User: A histidine, the first of three in a row, sits on a strand at this site on a Synechococcales esterase. What does a 63-residue minibinder need there?

Target: MATSRLMYLHGLASSPRSAKARFLTGRAQAAGLTLQCPDLNTGGFHHLTFGRMLDQTRALIRAQPGPVLLLGSSLGGLVAAWCAQGDCQVKGLLLLAPAFDFLHNWLPRLPIEQRTSWEQGEPLWIHHHGEGKCLPLGPLFLQDMARFSETHALVRPLPTRIVHGRQDDVIHVAASRRFAASRPWVRLLEVDADHHLAGVSGLIWRQVEALLKDMATREGASCPH

Starting binder: SSVEKFKEYMKKKEPKKAVKEFEKLYKEFLKNPKKYKKTYFELVKLFFSNGVRKIPYPSEYFI

In silico complex, binder last:
């Protein structure tokens, strides 16, 4: 039952071809491991919801047996955390600038005209890095996101490491500090970086290695239904 | 210069040309979002005032 599966979850308007995904894929390959990078845009961007990203991830986890280390960036980090709460196969988490408190921290950063228009039923037009063009994101994303913004239900104690930049002006590091403050199984590593975590790739990979060791020592732990 | 060209095209009610100038500015916004945030908000307001809604939000804040 040997080898843990590694899965990387990209953030909003990103793709499995991102710089982080490519770097992590290369480091996994050099270590004799395979990193699965699903495209969470599957089904189209216009009708994307957090719930759809979560359901797609759960289906991929369940498609094969064995323990999973979930890696997630930004919104993909929040997807990973929710998956870990409900799926016994998830045995470890690496969260990169996770989008905790997303609605409270991010919505006020939108120009009021765009936010109001989106709340009233018009799409929010976003530059999609994965597609290389401007794509519409429907208002259902905003409505659905409300179901997942609160993190008080994320209480399953499993090996968890967070890497978050002190200069992150998209998701302020305080969100990760609050998440970690009441969860002794979570280790927060604050770095001198912004939301993109440029320049800390080596540190990120060292967290993967540490989590794989932690998961190996805890293989017998039971999990909720 | 691109900000002034954008404003001129919006004044002349030539939104397709204004969008092209905005796209040039958008590349600069991506390089230095904090420096250009106020300018971006002003341009969004002008687009909305003229009925234009297809205005890309800088997704660099999500990656």
């Amino acid at each position: 039952m040997a080898t843990s599966r590694l899965m990387y979850l990209h953030g909003l308007a990103s793709s499995p071809r991102s710089a982080k995904a490519r770097f992590l894929t290369g480091r996994a390959q050099a270590a004799g491991l395979t990193l699965q990078c699903p495209d969470l845009n599957t089904g189209g961007f216009h009708h994307l919801t957090f719930g759809r990203m979560l359901d797609q991830t759960r289906a991929l986890i369940r498609a094969q047996p064995g323990p999973v280390l979930l890696l997630g960036s930004s919104l993909g980090g929040l997807v990973a955390a929710w998956c870990a709460q409900g799926d016994c196969q998830v045995k470890g988490l690496l969260l990169l600038a996770p989008a905790f408190d997303f609605l409270h921290n991010w919505l006020p950063r939108l120009p009021i005209e765009q936010r109001t228009s989106w709340e009233q039923g018009e799409p929010l037009w976003i530059h999609h890095h994965g597609e290389g063009k401007c794509l519409p994101l429907g208002p259902l994303f905003l409505q659905d996101m409300a179901r997942f913004s609160e993190t008080h239900a994320l209480v399953r104690p499993l090996p968890t490491r967070i890497v978050h930049g002190r200069q992150d002006d998209v998701i302020h590091v305080a969100a990760s500090r609050r998440f970690a403050a009441s969860r002794p199984w979570v280790r927060l590593l604050e770095v001198d970086a912004d939301h993109h975590l440029a320049g800390v790739s080596g540190l990120i990979w060292r967290q993967v290695e540490a989590l794989l060791k932690d998961m190996a020592t805890r293989e017998g732990a039971s999990c909720p239904h | 210069s691109s900000v002034e060209k954008f404003k001129e095209y919006m004044k002349k009610k030539e939104p397709k040309k204004a969008v092209k100038e905005f796209e040039k500015l958008y590349k600069e916004f991506l390089k230095n979002p904090k420096k250009y945030k106020k300018t971006y908000f002003e341009l969004v307001k002008l687009f909305f005032s003229n009925g234009v809604r297809k205005i890309p939000y800088p997704s660099e804040y999500f990656i």

Model: Every structure and binding outcome here is a computed prediction, not a measurement. Each round alters the incumbent, the best binder so far.

User: Is V to Y at position 44 an improvement or a regression?

Model: A predicted regression. V44, on the binder's third helix, rests against the target's P111 and Q114. The variant has no reliable placement, perhaps because tyrosine is too bulky.

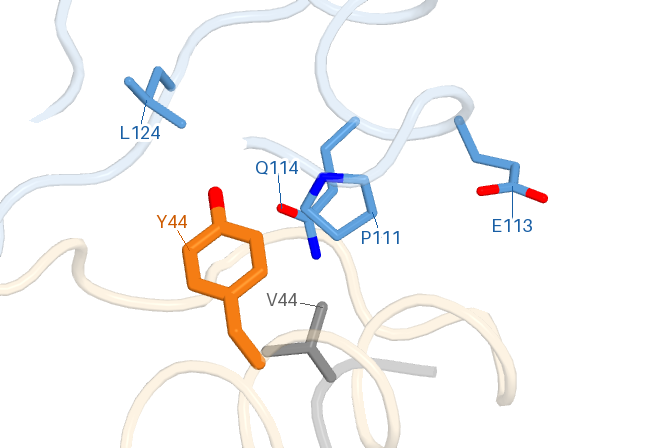
V to Y at position 44, old side chain gray and new orange, with target P111 and Q114 in blue. Only one of the repeated predictions is pictured each time, with dashes for its possible hydrogen bonds; the text counts only contacts that most of the models share.

User: Does P to F at position 56 give the target a stronger partner?

Model: No, a far weaker one is predicted. This binder loop proline touches target C134, and with phenylalanine the pose is uncertain. Proline's compact, rigid ring may shape the loop.

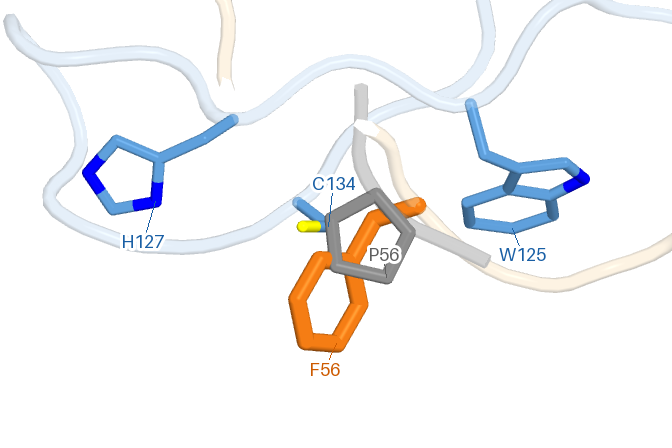
P to F at position 56, near target W125, H127 and C134.

User: With only F to H at position 48, would binding stay the same?

Model: No, it is expected to fall sharply. The third helix's F48 lies against target E113, Q114 and S117. Smaller, more polar histidine may cover them poorly, and no dependable pose emerges.

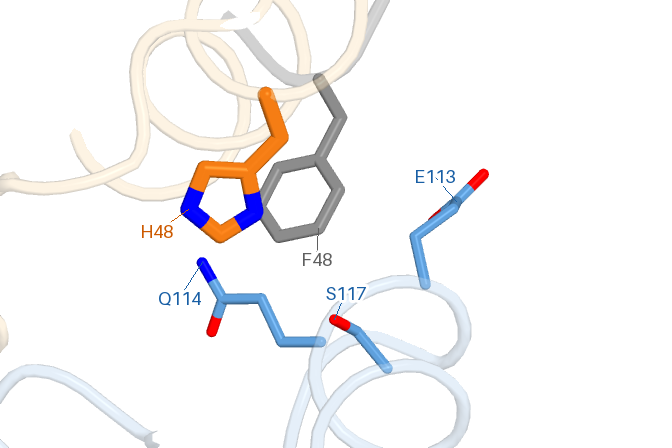
F to H at position 48, near target E113, Q114 and S117.

User: Do F to I at position 41 and K to V at position 54 help or hurt?

Model: They hurt predicted binding. Binder F41 meets target L110 and P111, while the binder's loop residue K54 meets target W125. The variant's placement is unclear, and neither change can be blamed alone.

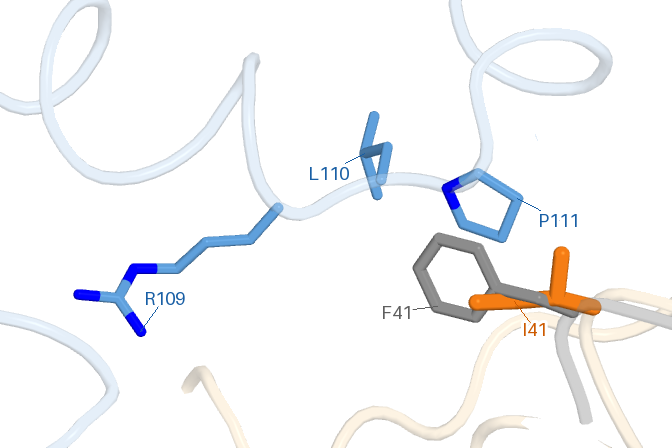
F to I at position 41, near target L110 and P111.

User: Does Y to F at position 26 make a stronger partner?

Model: Yes, a far stronger one in the prediction, and it becomes the incumbent. Either ring, on the second helix, leans on target H127. The hydroxyl may be costly to bury, though the contacts show no difference.

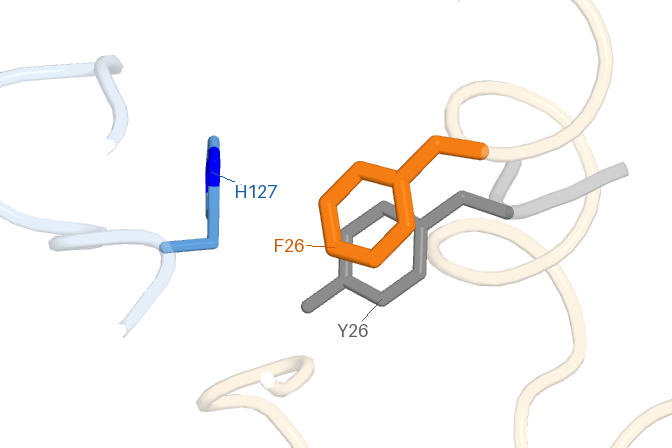
Y to F at position 26, beside target H127.

User: Would binding hold with V to Y at position 44 and K to E at position 54?

Model: No, modelled binding drops steeply, with no trustworthy pose. Tyrosine may again crowd target P111 and Q114, while glutamate reverses the charge beside target W125. Their effects are not separated here.

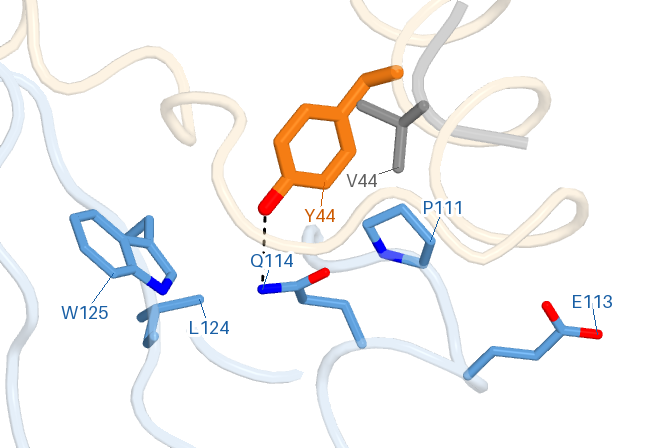
V to Y at position 44, near target P111, Q114 and W125.

User: Is F to Y at position 26 with Y to F at position 57 a gain or a loss?

Model: A predicted loss. Binder position 26 still touches target H127. In the binder's loop, F57 keeps the backbone hydrogen bonds to target W125 and H127 and the packing on L110 and P111, trading I126 for W106. Undoing the earlier gain at 26 could explain the loss by itself.

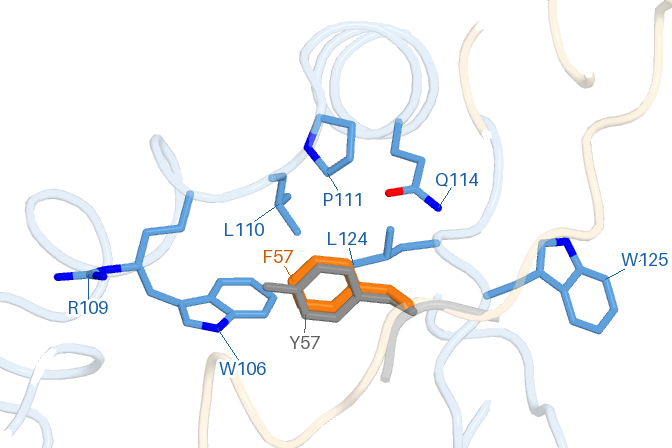
Y to F at position 57, near target W106, L110, P111 and W125.

User: Does P to F at position 56 strengthen this incumbent?

Model: No, it is again predicted to be far weaker. Proline's fit against target C134 gives way to an unresolved pose, suggesting that binder F26 cannot compensate.

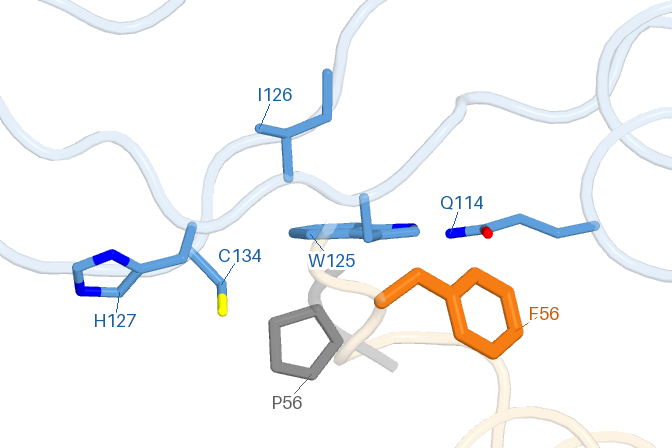
P to F at position 56, near target W125, I126 and C134.

User: Would F to I at position 6 leave binding unchanged?

Model: No, computed binding increases, and this becomes the incumbent. Neither side chain on the first helix touches the target steadily, and binder F48 loses contact with target S117. The contacts don't explain the gain.

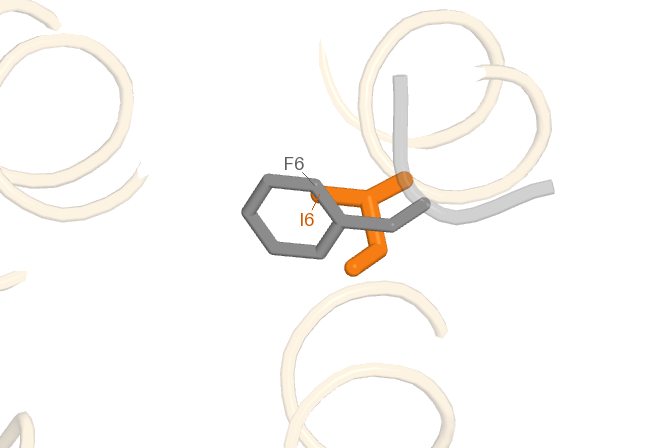
F to I at position 6, with no target residue close enough to draw.

User: Are F to I at position 48 and E to D at position 60 a step forward or back?

Model: A large predicted step back. Binder I48 still meets target E113 and Q114, but the loop's D60 only grazes target H129 and H196, where glutamate rested on H129. Both side chains shrink, so either may fit less snugly.

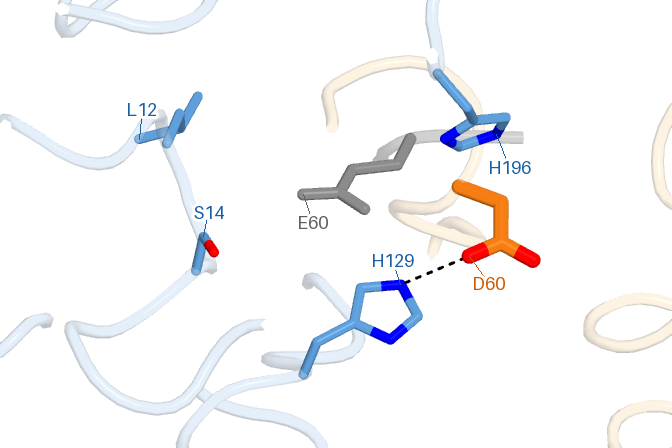
E to D at position 60, near target H129 and H196.

User: Do R to L at position 53 and E to L at position 60 yield a stronger partner?

Model: No, a weaker one is expected. In the binder's loop, R53 brushes target S117 and W125, whereas L53 meets target E122. Binder L60 retains contact with target H129. Losing either charge might be responsible.

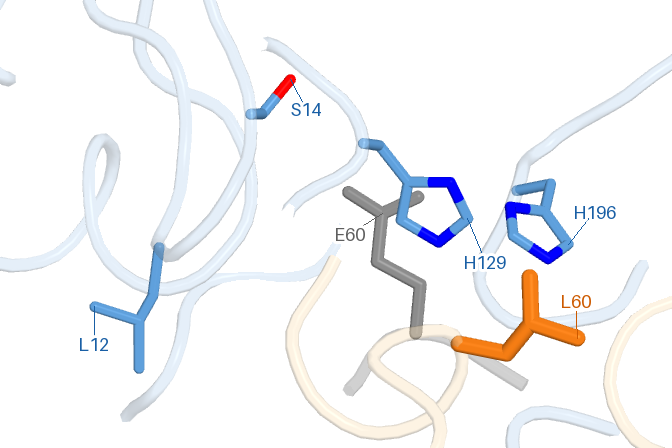
E to L at position 60, near target H129 and H196.

User: Would binding stay level with K to F at position 54 and I to S at position 55?

Model: No, it is predicted to fall greatly, and the pose is uncertain. Binder K54 lies on target W125, and binder I55 makes a backbone hydrogen bond to target Q114. Serine could offer that bond too, so altered packing or loop shape is a possible cause.

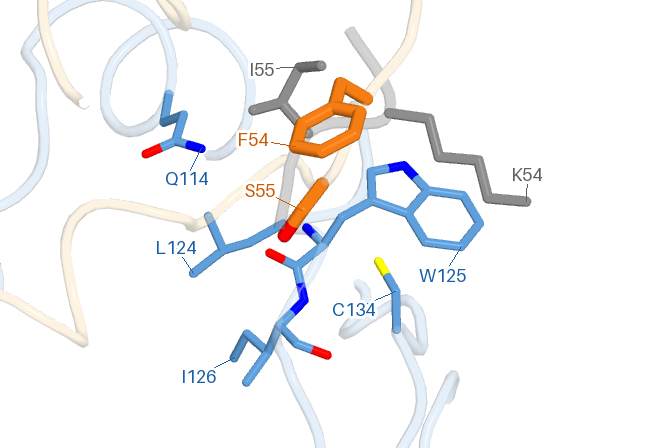
K to F at position 54 and I to S at position 55, overlaid on the incumbent's pose near target Q114 and W125.

User: Is F to I at position 29 with L to R at position 30 an improvement or a regression?

Model: A predicted improvement, and both carry forward. On the second helix, position 29 has no steady target contact either way, while R30 keeps leucine's packing on target H127 and adds a hydrogen bond. Binder S59 gains hydrogen bonds to the backbone of target H127 and H129, and binder F62 reaches target A13. Arginine plausibly helps, but this round doesn't isolate it.

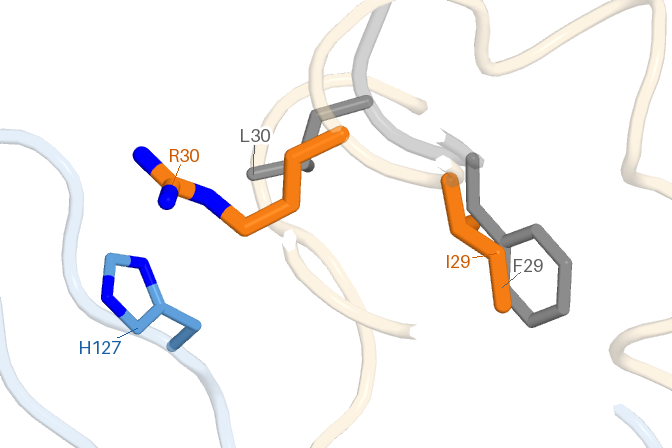
F to I at position 29 and L to R at position 30, with target H127.

User: Does Y to T at position 40 give a stronger partner?

Model: No, a far weaker one as modelled. The third helix's Y40 covers target P111 and hydrogen bonds to Q114, and threonine seems too short for either. Binder K34 also loses its salt bridge to target D169, and binder Y57 its hydrogen bond to target W106.

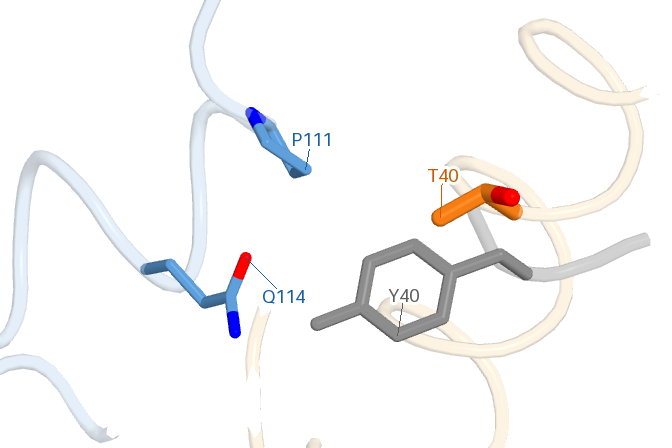
Y to T at position 40, near target P111 and Q114.

User: With only F to V at position 41, would binding remain the same?

Model: Yes, about the same is predicted, so the incumbent stays. Binder F41 contacts target L110 and P111, while valine merely skims P111. That packing appears dispensable here.

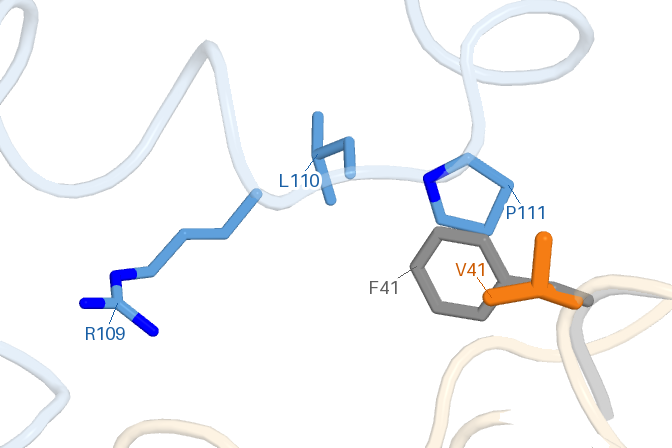
F to V at position 41, near target L110 and P111.

User: Is K to L at position 54 better or worse?

Model: Predicted binding is worse. Both side chains lie on target W125, but only lysine offers a positive charge, which aromatic rings can favor. Binder Y57 also loses its hydrogen bond to target W106, although binder F62 gains a backbone one to target H195.

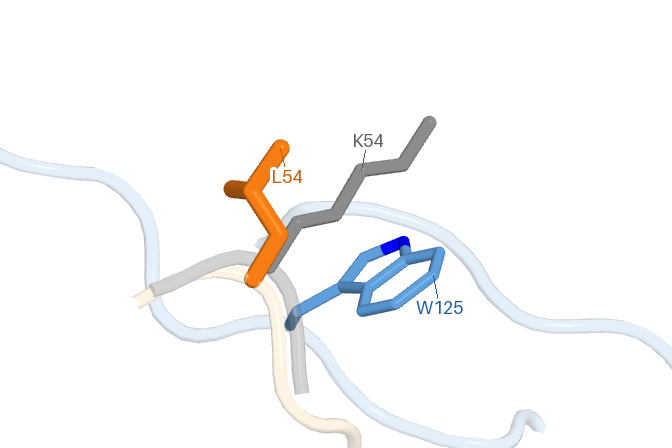
K to L at position 54, beside target W125.

User: Which design ranks highest overall?

Model: The one carrying I6, F26, I29 and R30, predicted to bind far better than the start, with a confidently modelled interface: SSVEKIKEYMKKKEPKKAVKEFEKLFKEIRKNPKKYKKTYFELVKLFFSNGVRKIPYPSEYFI

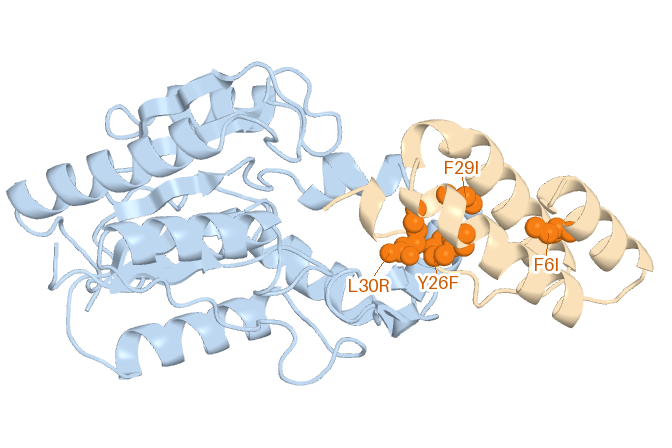
The final complex, target pale blue and binder pale orange, with side chains that differ from the start as orange spheres.

User: What does this target want from a binder?

Model: Against target H127, the predictions favor binder F26 over tyrosine, and a hydrogen-bonding R30, tested only alongside I29. Over the target's P111, E113 and Q114, they favor a long-reaching Y40, a compact V44 and a large, nonpolar F48 on the binder. Position 41 tolerates valine, and I6 helps without steady contact.

In the binder's loop, they favor positive K54 on target W125 and rigid P56 on target C134, with binder Y57 and S59 bonding to the target strand's backbone. They argue against bulky rings at 44 or 56, a short side chain at 40, histidine at 48 and removing the charge at 54. Replacements at 53, 55 and 60 fare poorly too, but only in pairs, so those preferences are less certain.